# Fitting a nanobody to the surface of yeast GBP2

The surface this nanobody covers on GBP2, a single-strand telomeric DNA-binding protein from Saccharomyces cerevisiae, spans helices, strands and loops. The helices offer a proline and several other hydrophobic side chains, along with aspartates and a lysine. The strands contribute tyrosines, and the loops expose backbone groups that can form hydrogen bonds.

Target sequence: GSHIDETAAKFTEGVNPGGDRNCFIYCSNLPFSTARSDLFDLFGPIGKINNAELKPQENGQPTGVAVVEYENLVDADFCIQKLNNYNYGGCSLQISYARRD

Starting nanobody: QVQLQESGGGLVQAGGSLRLSCAASGSGRLIKFMGWYRQAPGKEREFVAGITISGSTDYADSVKGRFTISRDNDTVYLQMNSLKPEDTAVYYCAAIPLGYSRSGSRDRYWGQGTQVTVSS

Predicted starting complex, target first:
């Protein structure tokens, strides 16, 4: 696709895994067919989401990366506890606190 | 896949209380939602109460303030207080595992049901 979602790009730009404890979650190894709505299905049962976006395609290829912002810090903790290494669509999710370099 | 074992139903007088329990077992998947539905004779099955993996709850208007749902891992409980004859129904436990829906339909699993009868 030639169309890039500028909101998703801004939200995910410069965001990396392995941050200190905060409300932002970095998730990688998502199935490549994952849509934004799937992020709400996956992460929404954990707690209230302020925003969730897929990192846009790179060189025409899905990144398998999403950034999720929870409203409450304890929900970000719970997300990592429950979903890190969870088998989702045949992929083992990698979840940590996000950091912005 | 997910098997649901309900307990706690019975006969009780109006104004009384009952506590339903439902334990889920199965494939080892996380269960993102557990809840209770009920079906009275001649009526459609209706939502009663639900609870997510994080403990967020929802209730039908007809039971708010009288019923309390709670959850401990894969076991869900429904504390039913101030029971009315209108609460008489078969109560069903439901569970939805956390899974990637694009590879198939979303699975919702049901228990066999437990009868609650409230006499006046």
């Amino acid at each position: 696709g030639s169309h890039i979602d500028e909101t998703a790009a801004k939200f995910t730009e410069g965001v990396n895994p392995g941050g200190d404890r905060n409300c932002f979650i970095y998730c990688s190894n998502l199935p490549f067919s994952t849509a934004r709505s799937d992020l709400f299905d996956l992460f929404g049962p954990i707690g209230k989401i302020n925003n969730a976006e897929l990192k846009p395609q790179e060189n025409g290829q899905p990144t398998g990366v999403a950034v999720v912002e929870y409203e409450n810090l304890v929900d970000a903790d719970f997300c990592i506890q429950k979903l890190n290494n969870y088998n989702y669509g045949g992929c083992s999710l990698q979840i940590s606190y996000a950091r912005r370099d | 896949q997910v098997q649901l074992q309900e307990s706690g139903g019975g006969l009780v007088q109006a104004g009384g209380s009952l506590r339903l329990s439902c334990a889920a077992s199965g494939s080892g998947r996380l269960i993102k939602f557990m809840g209770w539905y009920r079906q009275a004779p001649g009526k459609e099955r209706e939502f009663v109460a639900g609870i997510t993996i994080s403990g967020s709850t929802d209730y039908a208007d007809s039971v708010k303030g009288r019923f309390t749902i709670s959850r401990d891992n894969d076991t869900v409980y429904l504390q039913m207080n101030s029971l009315k004859p209108e609460d008489t129904a078969v109560y069903y436990c439901a569970a939805i595992p956390l899974g990637y829906s694009r590879s198939g339909s979303r699975d919702r699993y049901w228990g066999q049901g437990t009868q609650v009868t409230v006499s006046s």

Numbering runs sequentially along each chain and follows no antibody scheme. Each variant makes one substitution in the running best, within the binding loops CDR1, CDR2 or CDR3. All structures and binding outcomes here are computational estimates, and none has been measured.

## 1. L98V

Q: In the binder's CDR3, L98 rests against target L42 and Y86, and its backbone hydrogen-bonds to Y86. What does L98V do?

A: The variant comes out behind the starting design in the prediction. Valine keeps both interactions with target Y86 but loses L42, probably because it is one carbon too short to span the two.

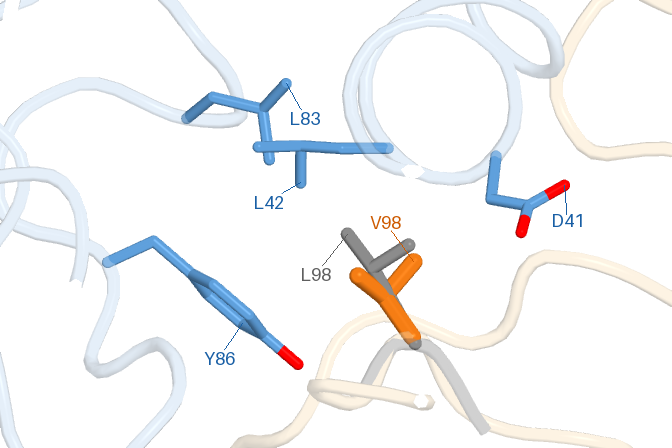
L98V is shown with the old side chain in gray, the new one in orange, and target D41, L42, L83 and Y86 in blue. Throughout, dashed lines are the polar contacts of just the one model drawn; some don't hold up in repeat predictions, and the text doesn't count them.

## 2. K32T

Q: Binder K32, in CDR1, lies against target P45. How does K32T fare?

A: In the prediction it comes out behind, so lysine stays. Threonine still touches target P45, and binder I53 gains contact with target K82, so the contacts do not explain the drop. Lysine's charge may suit the acidic surface nearby.

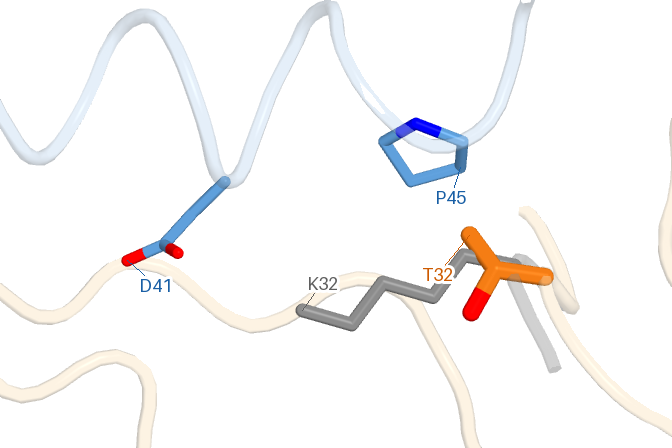
K32T is shown beside target D41 and P45.

## 3. S54T

Q: In CDR2, binder S54 hydrogen-bonds to the backbone of target P45 and I46 and touches I46 and F78. What happens when S54T adds a methyl group?

A: This variant comes out far behind in the prediction and is dropped. It cannot be placed reliably on the target, so its contacts are unknown. A branch so near the backbone may crowd the loop's approach to the helix.

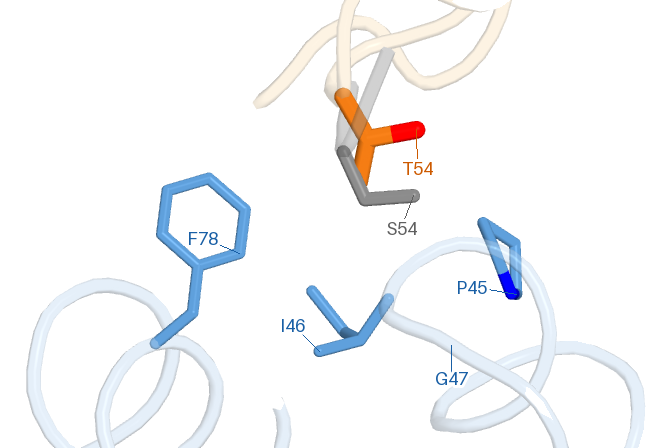
S54T is shown with target P45, I46, G47 and F78.

## 4. S54Q

Q: S54Q replaces the same serine, beside target P45, I46 and F78, with a longer polar side chain. What follows?

A: The prediction puts it behind the starting design. Glutamine retains the contacts with target I46 and F78 and adds a hydrogen bond to D75, but loses the bond to the P45 backbone. The new bond apparently does not pay for that loss and the added bulk.

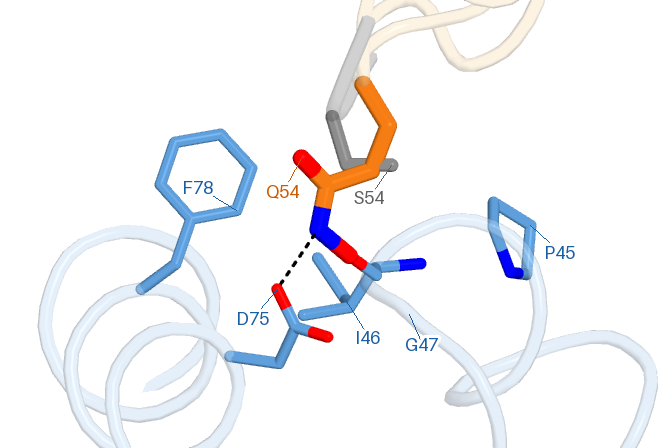
S54Q is shown with target P45, I46, G47, D75 and F78.

## 5. S54E

Q: How about S54E, which puts a negative charge where serine bonds to the backbone of target P45 and I46?

A: Glutamate comes out far behind in the prediction, with no dependable model of the complex. It cannot donate hydrogen bonds to backbone carbonyls, and its charge may be costly beside hydrophobic residues. The starting design remains the running best.

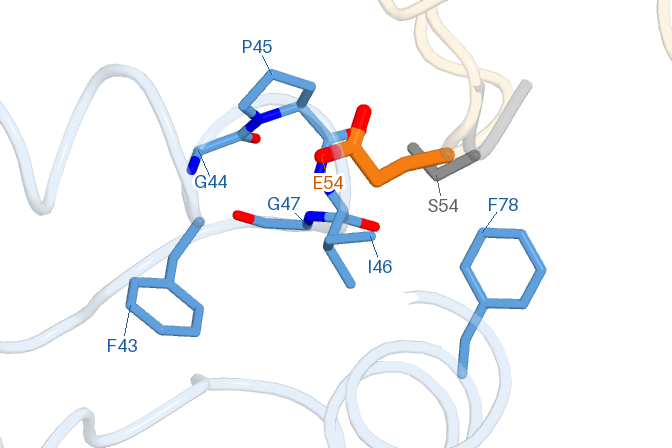
The S54E variant is laid onto the earlier design's pose, near target F43, P45, I46 and F78.

## 6. S54G

Q: S54G removes the side chain that meets target P45, I46 and F78. Where does that leave the design?

A: It comes out ahead in the prediction and becomes the running best. Glycine makes a backbone-to-backbone hydrogen bond with target P45. Binder T52 also settles against that proline, and binder Y100 touches target D38. Having no side chain probably lets CDR2 fit the helix more closely.

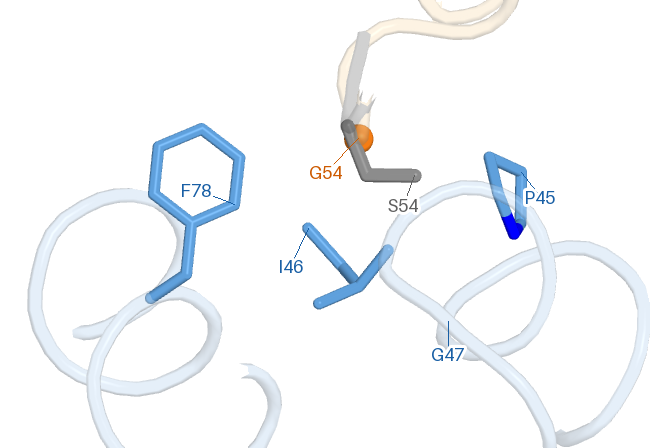
S54G is shown with target P45, I46, G47 and F78.

## 7. G99S

Q: Binder G99, in CDR3, only grazes target Y88. What is the effect of G99S?

A: The variant comes out ahead in the prediction, so G99S joins S54G in the running best. Serine also makes little contact with target Y88. Elsewhere, binder I53 gains target K82, while binder Y100 loses target D38. These contacts offer no clear explanation, though serine might restrict the loop to a useful shape.

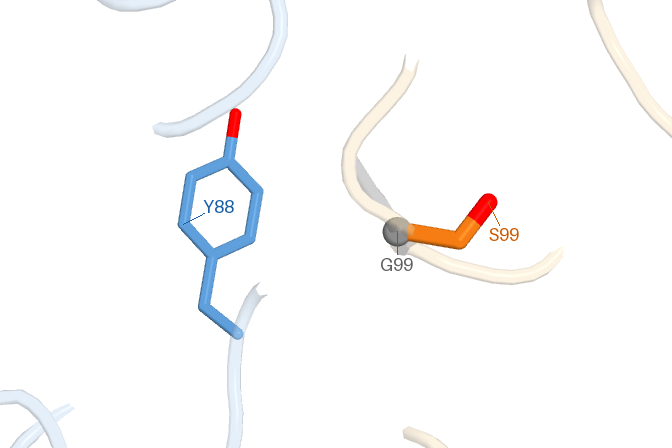
G99S is shown beside target Y88.

## 8. G54M

Q: Binder G54 now bonds through its backbone to target P45. How does G54M compare?

A: Methionine falls far behind in the prediction, and glycine stays. The new side chain touches target I46 and F78, and binder R102 forms a salt bridge with target D38. However, binder positions 52 and 54 both lose their hold on target P45, suggesting that bulk pushes the loop away.

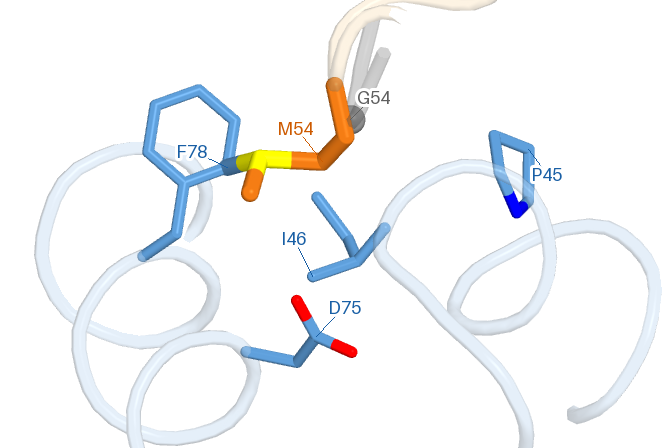
G54M is shown with target P45, I46, D75 and F78.

## 9. T52G

Q: Binder T52, in CDR2, leans on target P45 and hydrogen-bonds to its backbone. What does T52G bring?

A: The prediction leaves it far behind the running best. Glycine loses the hydrogen bond and scarcely reaches the proline. Threonine's side chain appears to fasten this part of the loop, and it is kept.

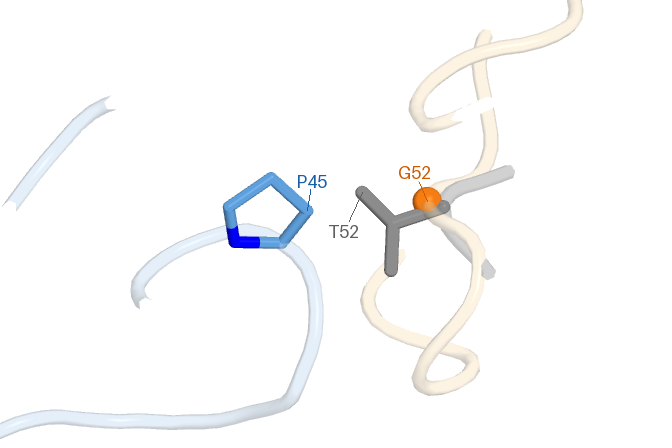
T52G is shown beside target P45.

## 10. K32L

Q: K32L swaps the CDR1 lysine lying against target P45 for a purely hydrophobic side chain. What is the result?

A: Leucine comes out far behind in the prediction and is set aside. It still touches target P45. Binder L98 gains contact with target Y88 but loses its backbone bond to Y86, and binder R102 pairs with target D38. Since threonine also fell behind while touching the proline, lysine's length or charge may be what matters.

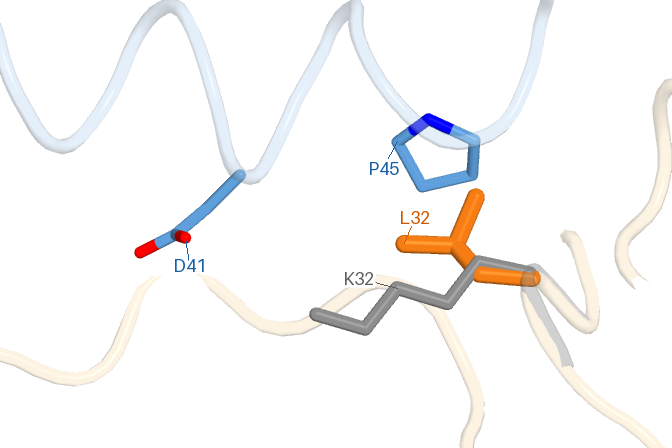
K32L is shown with target D41 and P45.

## 11. I53T

Q: In CDR2, binder I53 nestles against target P45, F78 and K82. How does the smaller, more polar side chain of I53T do?

A: In the prediction, it ends up far behind. Threonine keeps target P45 and F78 and adds a backbone-to-backbone bond with P45, but loses K82. Binder R102 gains the salt bridge to target D38. The added polar contacts seem a poor exchange for isoleucine's hydrophobic surface, so isoleucine stays.

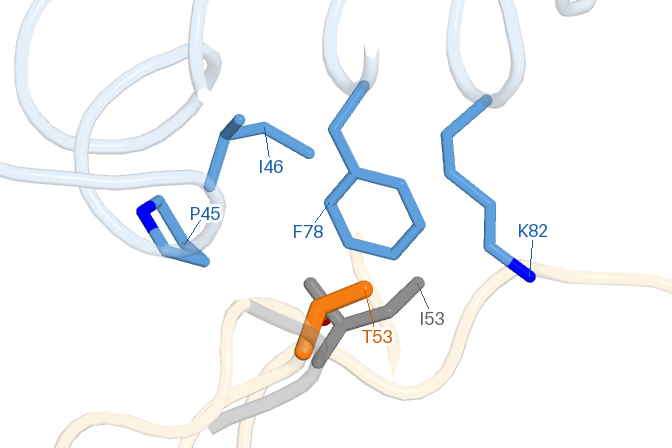
I53T is shown with target P45, I46, F78 and K82.

## 12. R102A

Q: In the running best, R102 of CDR3 lies against target S33 and hydrogen-bonds to its side chain and backbone. What does R102A change?

A: This variant comes out far behind in the prediction and is discarded. Alanine contacts target T34 and Y88 instead, bonding to Y88 through its backbone. Binder S99 and Y100 gain backbone bonds to target Y86 and G89, respectively. Meanwhile, binder L30 loses its bond to target Y86, and binder Y100 loses target P31 and S33. Such widespread changes suggest that arginine helps set how the nanobody sits.

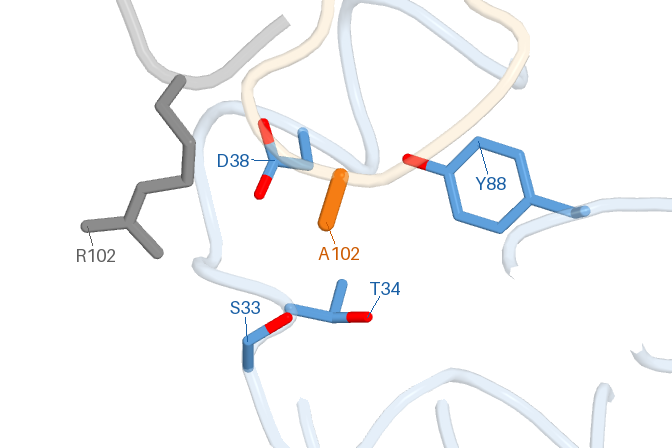
R102A is shown with the old binder laid onto the new pose, near target S33, T34, D38 and Y88.

## 13. R29Y

Q: Binder R29, in CDR1, makes only glancing contact with target Y86. What happens with R29Y?

A: The two designs come out about level in the prediction, and the running best keeps arginine. Tyrosine likewise only brushes target Y86, while binder Y100 adds packing against target S33. Position 29 probably lies too near the edge of the interface to matter much.

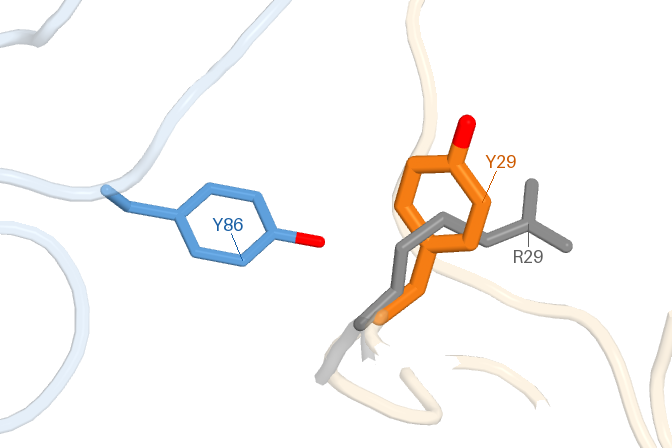
R29Y is shown beside target Y86.

## 14. Y100M

Q: Binder Y100, in CDR3, touches target P31, Y88 and G89 and hydrogen-bonds to S33 and the T34 backbone. How does Y100M fare?

A: Methionine comes out behind in the prediction and is not kept. It trades those contacts for packing against target N87 and a backbone bond with G89. Target Y86 gains a backbone bond from binder S99 and loses one from binder L30, while binder R102 pairs with target D38. Engaging the target's loop probably takes tyrosine's ring and hydroxyl.

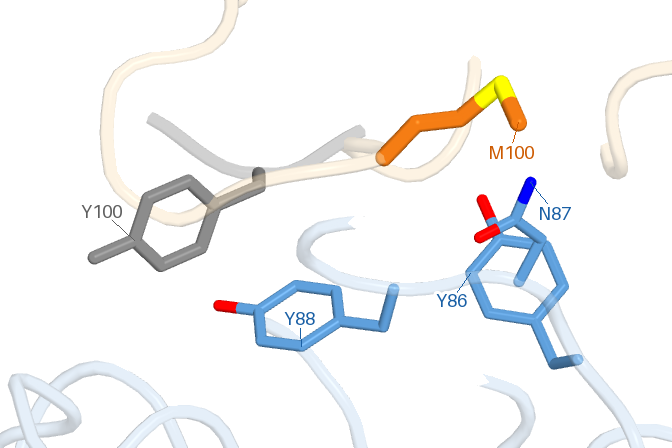
Y100M is shown with the old binder laid onto the new pose, near target Y86, N87 and Y88.

## 15. I53Y

Q: I53Y puts an aromatic ring where the binder's isoleucine meets target P45, F78 and K82. Where does it land?

A: It lands far behind in the prediction, leaving the running best unchanged. Tyrosine keeps those partners and adds target I46, and binder R102 bridges to target D38. The contacts alone do not account for the result. With threonine also disfavored, the site may prefer isoleucine's size and nonpolar character.

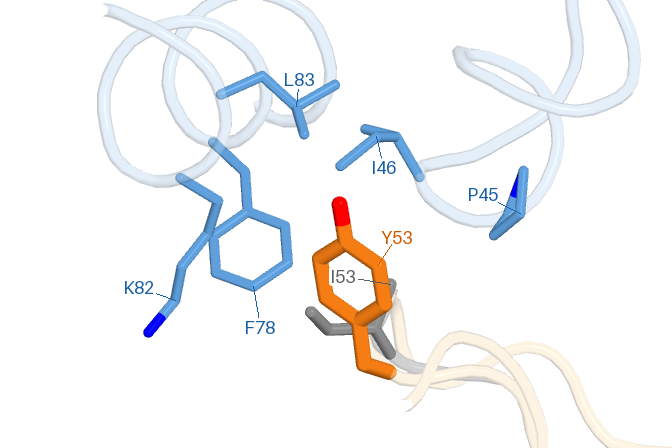
I53Y is shown with target P45, I46, F78, K82 and L83.

## 16. L98R

Q: Binder L98 spans target L42 and Y86, with the target's acidic D41 nearby. What does L98R do?

A: Arginine comes out far behind in the prediction, and no trustworthy binding arrangement emerges. Burying a charge at this hydrophobic spot probably costs more than any attraction to the aspartate returns. Leucine stays.

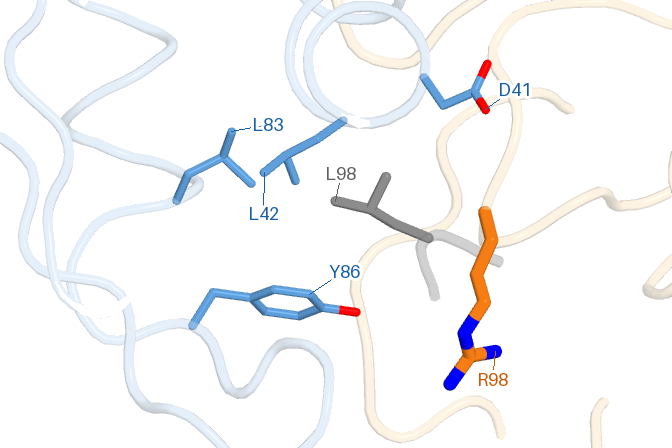
The L98R variant is laid onto the earlier design's pose, near target D41, L42, L83 and Y86.

## 17. Y100A

Q: Y100A cuts the binder tyrosine that reaches target P31, S33, T34, Y88 and G89 down to a methyl group. How does it compare?

A: The prediction places it far behind, so tyrosine remains. Alanine makes only a backbone bond with target G89, although binder R102 gains the salt bridge to target D38. The drop is larger than with methionine, perhaps because methionine still offers some packing surface.

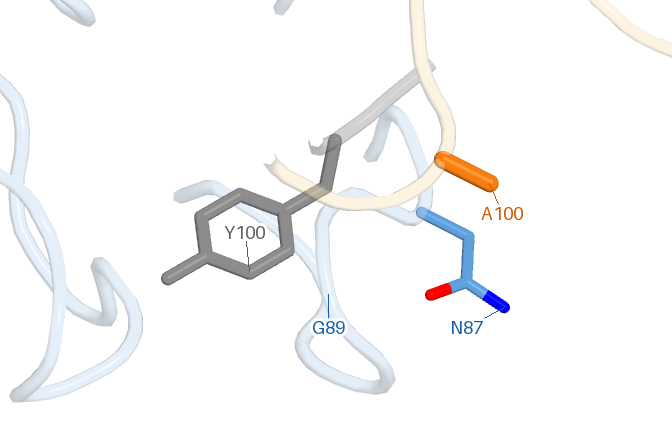
Y100A is shown with target N87 and G89.

## 18. L30D

Q: In CDR1, binder L30 rests on target K82 and Y86, and its backbone hydrogen-bonds to Y86. What comes of L30D?

A: Aspartate comes out far behind in the prediction and is dropped, with its placement too uncertain to read contacts from. Although it could in principle pair with the target lysine, this spot seems to favor a hydrophobic partner for the lysine's carbon chain and the tyrosine ring.

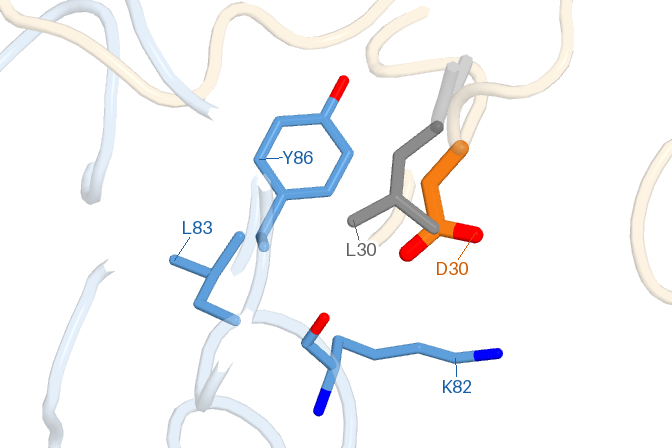
The L30D variant is laid onto the earlier design's pose, near target K82, L83 and Y86.

## The final design

The best design overall carries S54G and G99S. It comes out far ahead of the starting nanobody in the prediction, and its interface is modelled with confidence.

Final nanobody: QVQLQESGGGLVQAGGSLRLSCAASGSGRLIKFMGWYRQAPGKEREFVAGITIGGSTDYADSVKGRFTISRDNDTVYLQMNSLKPEDTAVYYCAAIPLSYSRSGSRDRYWGQGTQVTVSS

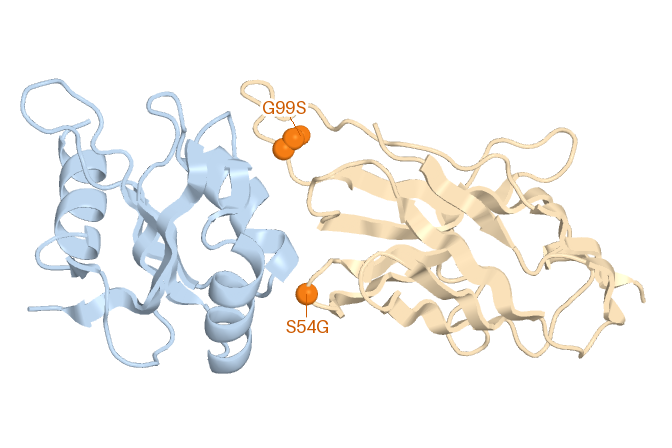
The whole final complex is shown with the target in pale blue, the binder in pale orange, and the side chains that differ from the start as orange spheres.

## What GBP2 wants from a binder

The predictions favor a CDR2 that fits closely around target P45. That means threonine at binder position 52 for packing and a hydrogen bond, a medium-sized hydrophobic isoleucine at 53, and glycine at 54, where every side chain tried does less well. Binder position 32 meets the same proline and prefers lysine to threonine or leucine.

Around target Y86, they favor leucines at binder positions 30 and 98, each combining hydrophobic contact with a backbone hydrogen bond. At the target's S33 loop, they favor tyrosine at binder position 100 and arginine at 102, large side chains that both pack and hydrogen-bond. Serine is preferred to glycine at binder position 99, possibly for loop shape, while position 29 accepts arginine or tyrosine.

The predictions argue against putting charge in place of either leucine, adding bulk at binder position 54, resizing 53, or trimming 52, 98, 100 or 102. Extra contacts alone are a poor guide: the salt bridge from binder R102 to target D38 appears in several variants that come out behind and is absent from the final design.